# Reviewing a minibinder for a Vibrio DUF6714 family protein

The starting design is a 74-residue minibinder that rests its first and third helices against a DUF6714 family protein from Vibrio.

Target sequence: MDTEELIQKIIAEFPEVQVMNNPVEYRSWRDIPDTWIEASDILTFSKYAEDAMFFMPAYMCWALRNEPEGNGLVIDNIVHDLAEFGKCQSSGLAWLNFKFKCNSRQKYAVLLFLRYLRDHSGYVVDCVLINRAIKNWSVT

Starting design: MITLLEFSQLLSKQLKKYQEDLISGKKTPKEVFEILFEKLKKYANDDDKLALFLIAFGRYARYTQRIKKRRKKQ

Predicted complex (target, then binder):
């Protein structure tokens, strides 16, 4: 699966959602400008966990659209955040429950994204971290 | 008083200034941490901003050292 096919799958599986704590003025995650993400490349979702459904597809698609060297820090932060979400064992941990909010198709899209990053070494990912994330996202 | 989002964008800009120094080894992560903490501590006026600074710097340091290591293999 190439980047365009994966982007289209993410678009198909992550519909628009309401932003409960509106830190941005964009109504749809697809409207977030590349320049905004580039300026926010270290933003962790610890304060936006309930809005993770809104932001994660935007950051994942951005990472797939842009050159690996230009994407490195954004991708590293995404992998760290997805690895943390993957550790969640219970829906009761609201700030960690993004994985539990994902339906099966959304989980599969995240899994395909993580596998794509692992298999395309130009992204310079942490191999131990990404393999752990893939394992955890493979478990329901 | 700046928001957490504004702080994150300020921190991103500052980290990018030192990226080449870290990748080349001209500066160590410890040296850059000391520079950035001193420069940014007046903005990190709550636990959330301080936590973001520490998390983001740690990830950034590890990322740049990973790039440094990869380039030495060339």
């Amino acid at each position: 699966m190439d980047t365009e096919e994966l982007i289209q799958k993410i678009i198909a599986e992550f519909p628009e959602v309401q932003v409960m704590n509106n830190p941005v003025e964009y109504r749809s995650w697809r409207d977030i400008p590349d320049t905004w993400i580039e300026a926010s490349d270290i933003l962790t979702f610890s304060k936006y966990a309930e809005d993770a459904m809104f932001f994660m597809p935007a950051y994942m698609c951005w990472a797939l659209r842009n050159e690996p060297e230009g994407n490195g820090l954004v991708i590293d932060n995404i992998v760290h955040d997805l690895a943390e979400f993957g550790k969640c064992q219970s829906s009761g941990l609201a700030w960690l429950n993004f994985k539990f909010k994902c339906n099966s198709r959304q989980k599969y899209a995240v899994l395909l994204f993580l596998r794509y990053l692992r298999d395309h070494s130009g992204y310079v990912v942490d191999c131990v971290l990404i393999n752990r994330a893939i394992k955890n996202w493979s478990v329901t | 008083m700046i928001t957490l989002l504004e702080f994150s964008q300020l921190l991103s800009k500052q980290l990018k200034k030192y990226q080449e120094d870290l990748i080349s080894g001209k500066k160590t992560p410890k040296e850059v941490f000391e520079i950035l903490f001193e420069k940014l501590k007046k903005y990190a006026n709550d636990d959330d901003k301080l936590a973001l600074f520490l998390i983001a710097f740690g990830r950034y340091a590890r990322y740049t050292q990973r790039i440094k290591k990869r380039r030495k293999k060339q």

The binder's helix 1 runs along target residues W36 to I42. Its helix 3 lays two tyrosines against target L73 and points three arginines at target D76, D81 and D126. All structures and outcomes here are computed, each effect coming from a comparison of predicted interfaces rather than a measurement.

## Design 1: L5V + L15V + R59E

Binder L5 rests on target W36 and L15 on target I42, while R59 engages target N77, H80 and D81. If the binder is given these edits, it is predicted to bind worse. Both valines keep those contacts, but E59 puts a negative charge beside target D81, probably replacing attraction with repulsion.

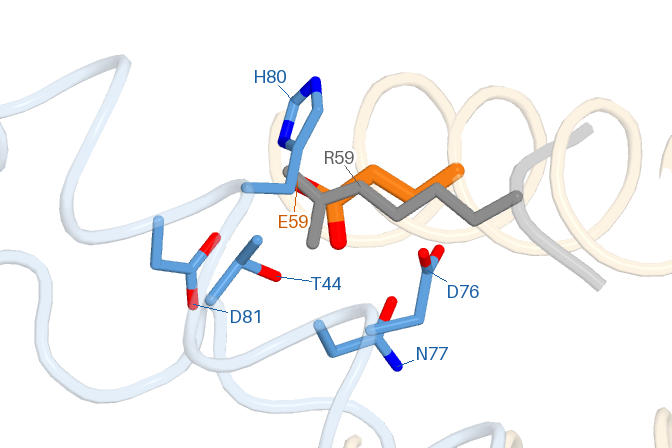
R59E near target N77, H80 and D81, with the old side chain gray, the new one orange and target residues blue. The close-ups each come from a single predicted structure, whose polar contacts are dashed; a bond that most other predictions lack is treated as absent in the text.

## Design 2: L4I + K16R + R66F

Binder L4 touches target K47, K16 bonds to target E38 and D41, and R66 engages target D76, V124 and D126. With these edits, predicted affinity falls. I4 moves to target Y48, and R16 preserves the lysine's bonds. F66 only packs against target V124, so the lost salt bridge to target D76 is a plausible cause.

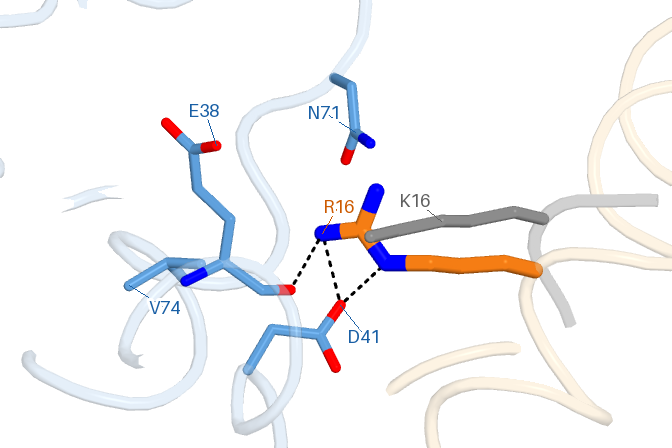
K16R beside target E38 and D41.

## Design 3: L5S + D48L + R66S

Binder L5 contacts target W36, D48 pairs with target K47, and R66 with target D76. Swapped into the running best, still the starting design, these edits impair predicted binding. S5 gains hydrogen bonds to target N22, but L48 cannot form a salt bridge and S66 loses steady contact. Those two lost charge pairs may outweigh the gain.

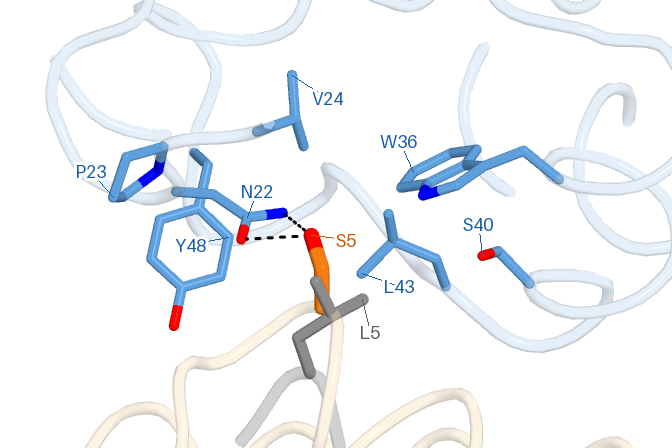
L5S near target N22 and W36.

## Design 4: D48N + L52N + R62A

Binder D48 and R62 form salt bridges with target K47 and D126 respectively, and L52 grazes target I42. Given these edits, the binder is expected to bind far worse. Both bridges vanish, N52 makes only glancing contact, and the pose shifts, costing helix 1 several contacts. The charges may have helped hold the binder in position.

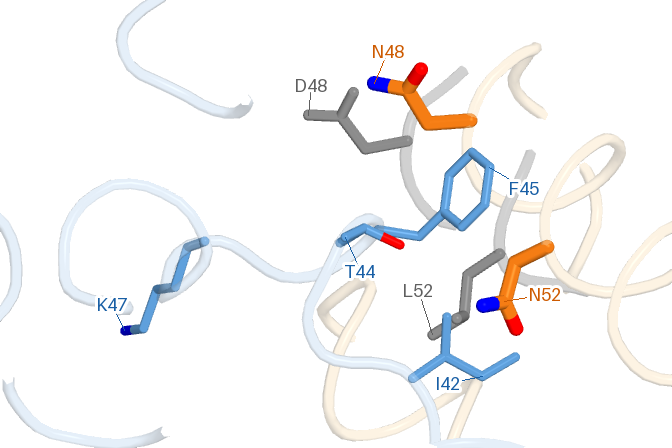
L52N and D48N near target I42, F45 and K47.

## Design 5: K16E + L52F + Y63D

Binder K16 bonds to target E38 and D41, L52 brushes target I42, and Y63 lies across target G72, L73 and D76. With these edits, predicted affinity drops sharply. No reliable pose emerges. Two new acids would face an already acidic surface, making repulsion a reasonable suspect.

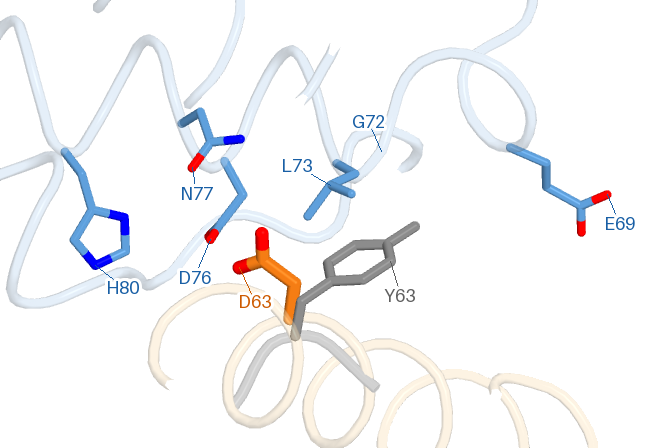
Y63D, overlaid on the earlier design's pose, near target G72, L73 and D76.

## Design 6: R59W + I67Q + R70H

Binder R59 engages target N77, H80 and D81, I67 skims target V124, and R70 has no lasting contact. In the running best, these edits severely impair predicted binding. The model cannot place the binder confidently. Tryptophan is bulky and cannot supply a salt bridge to target D81, which may be the main loss.

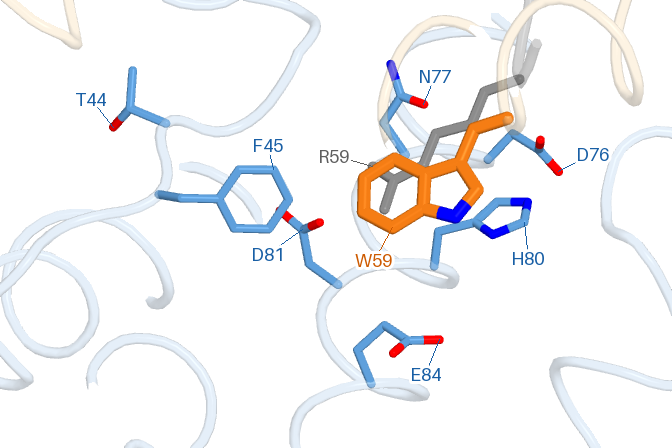
R59W near target N77, H80 and D81.

## Design 7: S12T + A56S + R70H

Binder S12 hydrogen-bonds to target D41, both S12 and A56 touch target I42, and R70 has no steady partner. If the binder is given these edits, it is predicted to bind better, and all three are carried forward. T12 packs against target A39 and bonds to the backbone of target D41. H70 reaches target Y123, while S56 has no steady contact. The added methyl and ring may each improve packing, though neither is tested alone.

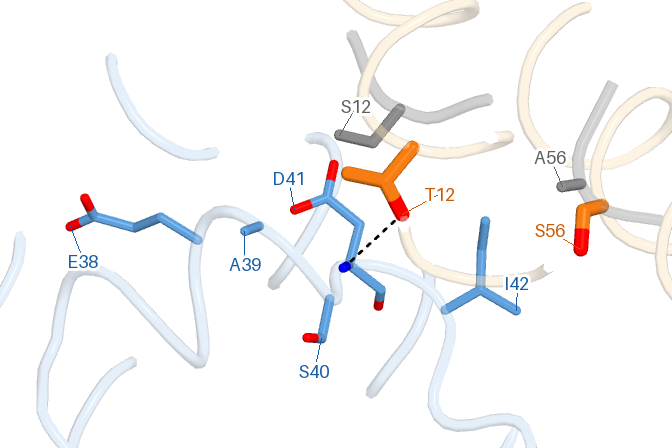
S12T and A56S beside target A39, D41 and I42.

## Design 8: L5I + Q19Y + L52Y

Binder L5 sits on target W36, Q19 grazes target L73, and L52 now meets target T44. With these edits, predicted affinity falls steeply. I5 moves to target Y48, Y19 finds no partner, and Y52 packs against target I42 and F45. Binder T12 and K16 each lose a contact, suggesting that helix 1 is less well seated.

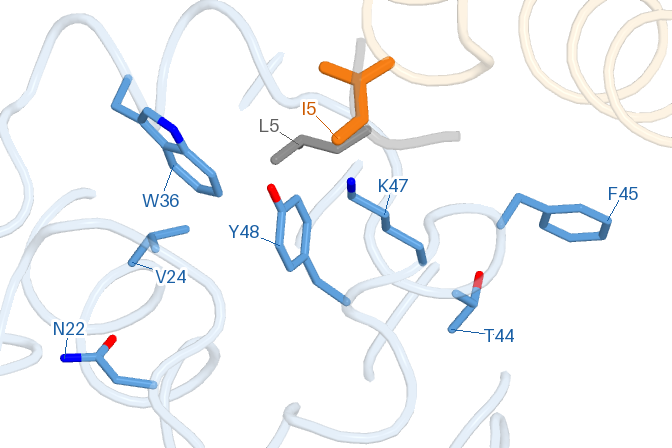
L5I near target W36 and Y48.

## Design 9: T12S + Y63F + K68R

Binder T12 contacts target A39 and D41, Y63 covers target G72, L73 and D76, and K68 has no stable contact. Swapped into the running best, these edits leave predicted binding about the same and are not kept. S12 regains its original contacts, R68 stays free, and F63 packs as tyrosine did, so the ring's hydroxyl appears dispensable.

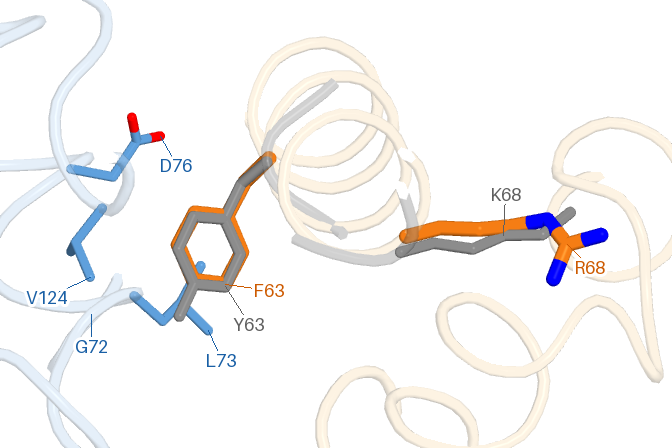
Y63F and K68R, with target G72, L73 and D76.

## Design 10: L5M + R59G + I67L

Binder L5 rests on target W36, R59 on target H80 and D81, and I67 on target Y123. Given these edits, the binder is expected to bind much worse. Its placement becomes uncertain. Glycine removes the salt bridge and tends to destabilize helices, so it is a likelier cause than the two conservative swaps.

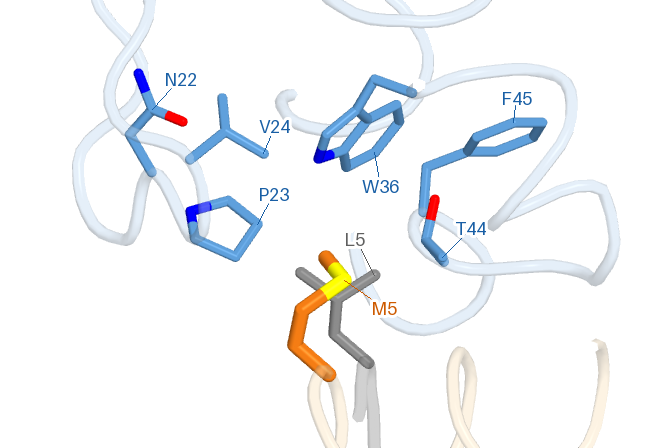
L5M near target P23, W36 and F45.

## Design 11: Q9L + L15W + K16H

Binder Q9 hydrogen-bonds to target S40 and K16 to the backbone of target E38, while L15 now lacks steady contact. With these edits, predicted affinity falls a long way. L9 packs against target A39, W15 finds no partner, and H16 just brushes target L73. Losing both hydrogen bonds plausibly loosens helix 1, whose L5 also leaves target W36.

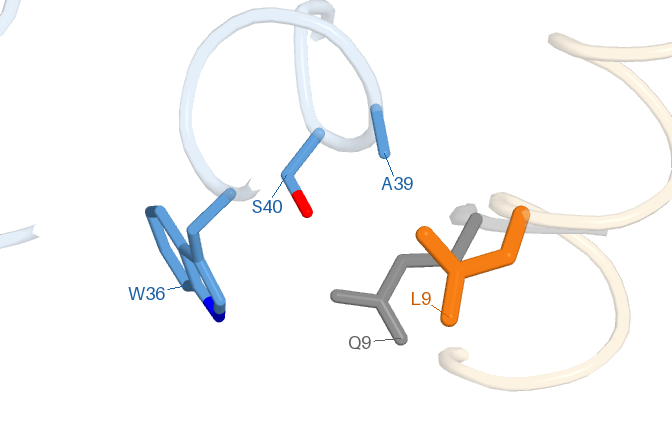
Q9L near target A39 and S40.

## Design 12: L11E + L52I + R62E

Binder L11 has no steady contact, L52 touches target T44, and R62 now only grazes target D126. In the running best, these edits greatly weaken predicted binding. No convincing pose results, which the sparse original contacts do not explain. Added negative charge near an acidic target may contribute.

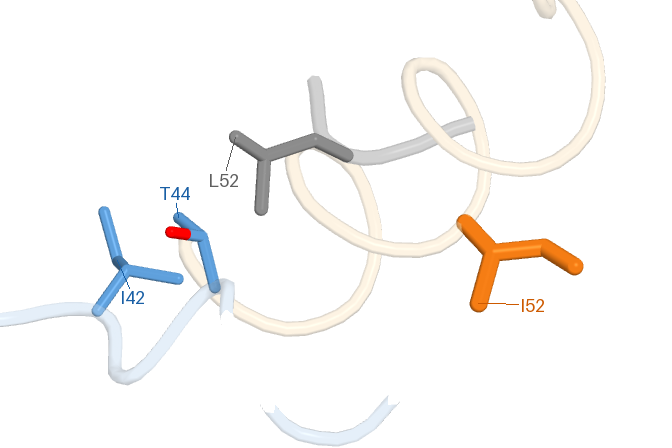
L52I, overlaid on the earlier design's pose, near target I42 and T44.

## Design 13: S8K + R66E + I67F

Binder S8 skims target I42 and T44, R66 pairs with target D76 and bonds to the backbone of target Y123 and V124, and I67 touches target Y123. If the binder is given these edits, it is predicted to bind far worse. The pose is unresolved. E66 would face target D76 and D126 with like charge, and K8 may crowd the interface.

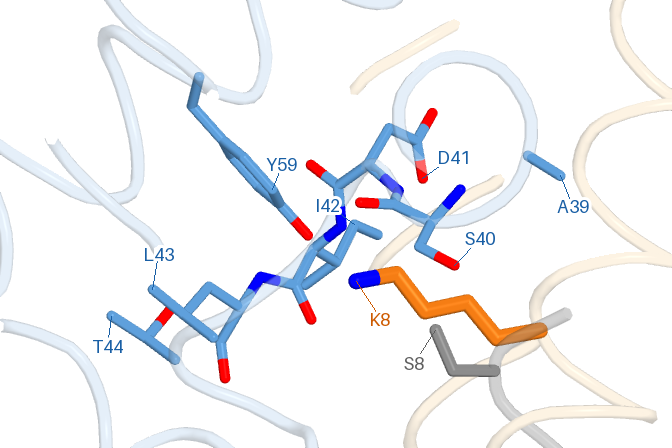
S8K near target D41, I42 and T44.

## Design 14: L15K + L52H + Y63F

Binder L15 has no steady partner, L52 meets target T44, and Y63 covers target G72, L73 and D76. With these edits, predicted affinity rises, and all three are carried forward. K15 forms a salt bridge with target D41 and packs against target L73. H52 makes only light contact and F63 keeps the tyrosine's partners, so K15 is the likeliest contributor, though no variant isolates it.

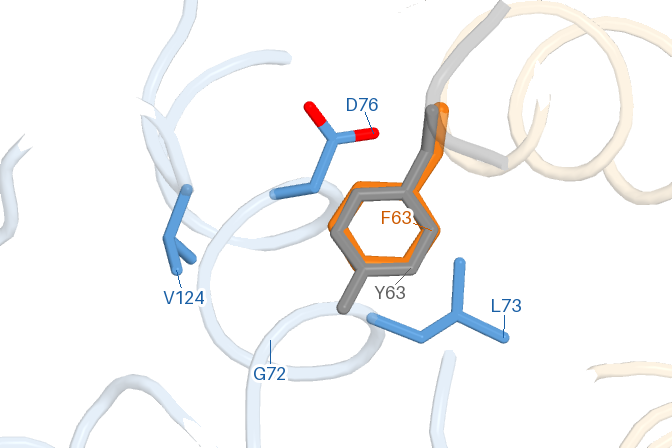
Y63F against target G72, L73 and D76.

## Design 15: L4G + R66A + I67T

Binder L4 now rests on target F45, R66 engages target D76 and the Y123 to D126 loop, and I67 touches target Y123. Swapped into the running best, these edits badly impair predicted binding. T67 keeps its contact, but G4 and A66 keep none, probably weakening both ends of the interface.

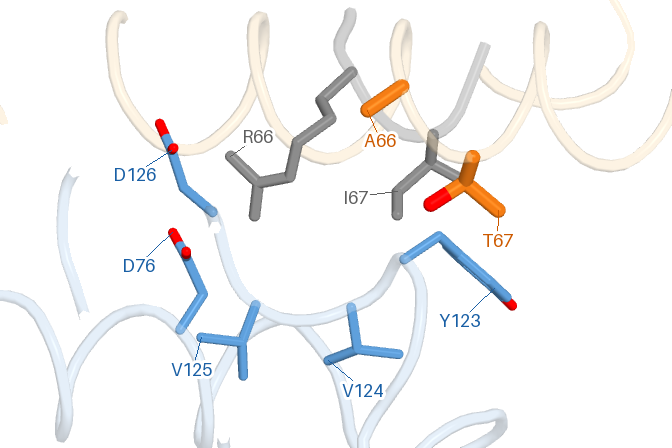
R66A and I67T near target D76, Y123, V124 and D126.

## Design 16: L4Y + S8D + F63H

Binder L4 lies on target F45, S8 grazes target I42 and F45, and F63 covers target G72, L73 and D76. Given these edits, the binder is predicted to bind worse. Y4 makes only faint contact. D8 and H63 add hydrogen bonds, but D8 sits near the like charge of target D41, and binder T12 and R59 each lose a hydrogen bond. Those costs seem to outweigh the gains.

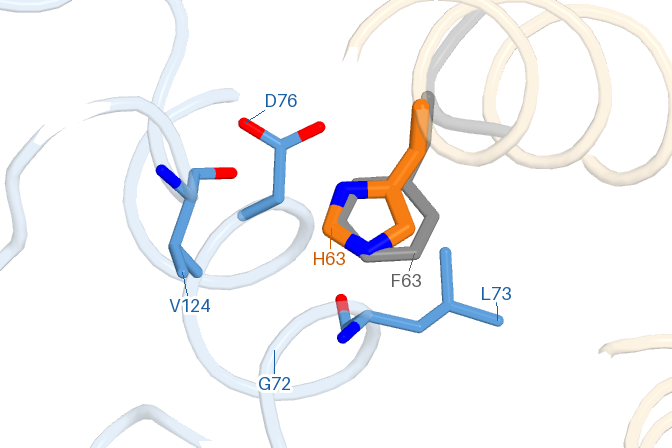
F63H near target G72, L73 and V124.

## Design 17: H52L + S56A + H70E

Binder H52 brushes target I42, T44 and F45, S56 now touches target I42, and H70 rests on target Y123. With these edits, predicted affinity stays about where it was, and they are not kept. L52 packs against target I42 and F45, A56 grazes target I42, and E70 still meets target Y123. These positions apparently allow some latitude.

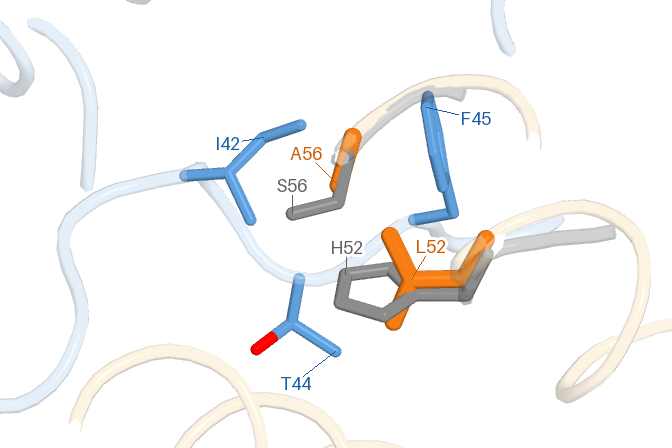
H52L and S56A near target I42, T44 and F45.

## Design 18: L4A + K16E + R59L

Binder L4 touches target F45, K16 bonds to target E38, and R59 engages target I42, N77, H80 and D81. In the running best, these edits sharply reduce predicted binding. The model finds no dependable pose, plausibly because two positive charges facing acidic patches are gone and one has become an acid.

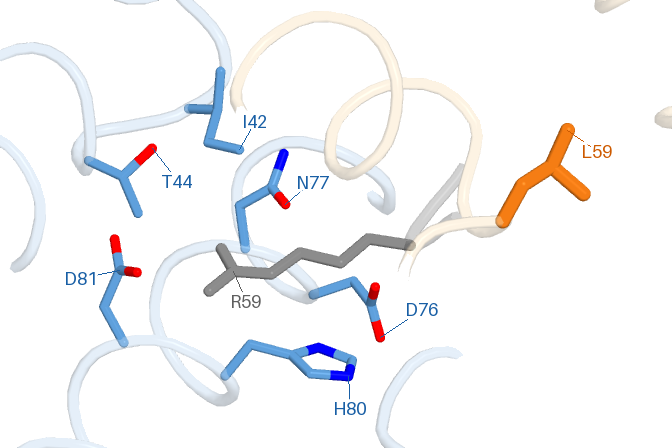
R59L, overlaid on the earlier design's pose, near target N77, H80 and D81.

## The final design

Design 14 is the best overall, carrying S12T + L15K + L52H + A56S + Y63F + R70H. It is predicted to bind far better than the start, with a confidently modelled interface.

Final sequence: MITLLEFSQLLTKQKKKYQEDLISGKKTPKEVFEILFEKLKKYANDDDKLAHFLISFGRYARFTQRIKKHRKKQ

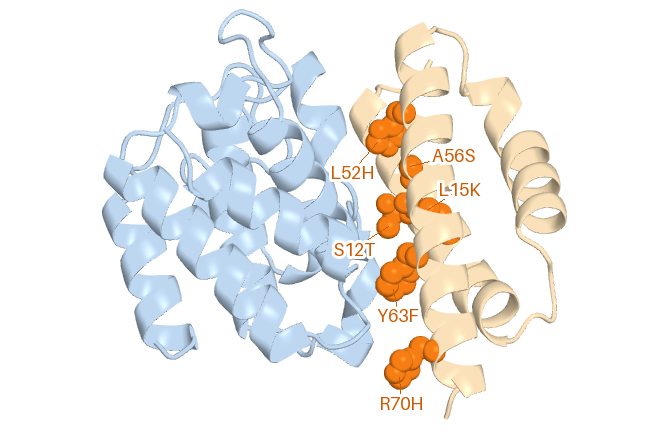
The final complex, with the target pale blue, the binder pale orange and side chains that differ from the start as orange spheres.

## What this target wants

The predictions favor positive side chains facing the target's acids, although edits always came in threes and individual roles are inferred. On binder helix 3, that means R59 at target N77, H80 and D81, and R66 at target D76 and the Y123 to D126 loop. Every design replacing either is predicted to fare worse. Between them, Y60 and a phenylalanine or tyrosine at 63 cover target L73, while I67 and H70 meet target Y123.

On binder helix 1, the predictions favor leucines at 4 and 5 against target F45 and W36, and Q9 for a hydrogen bond to target S40. They also favor threonine or serine at 12 and lysine at 15 beside target D41, with K16 reaching the backbone of target E38.

Binder position 52 appears to accept leucine or histidine, 56 alanine or serine, and 70 even glutamate. Elsewhere the predictions argue against new acids, particularly at binder positions 8, 16, 59, 62, 63 and 66, and against shrinking the arginines or leucines that anchor the interface.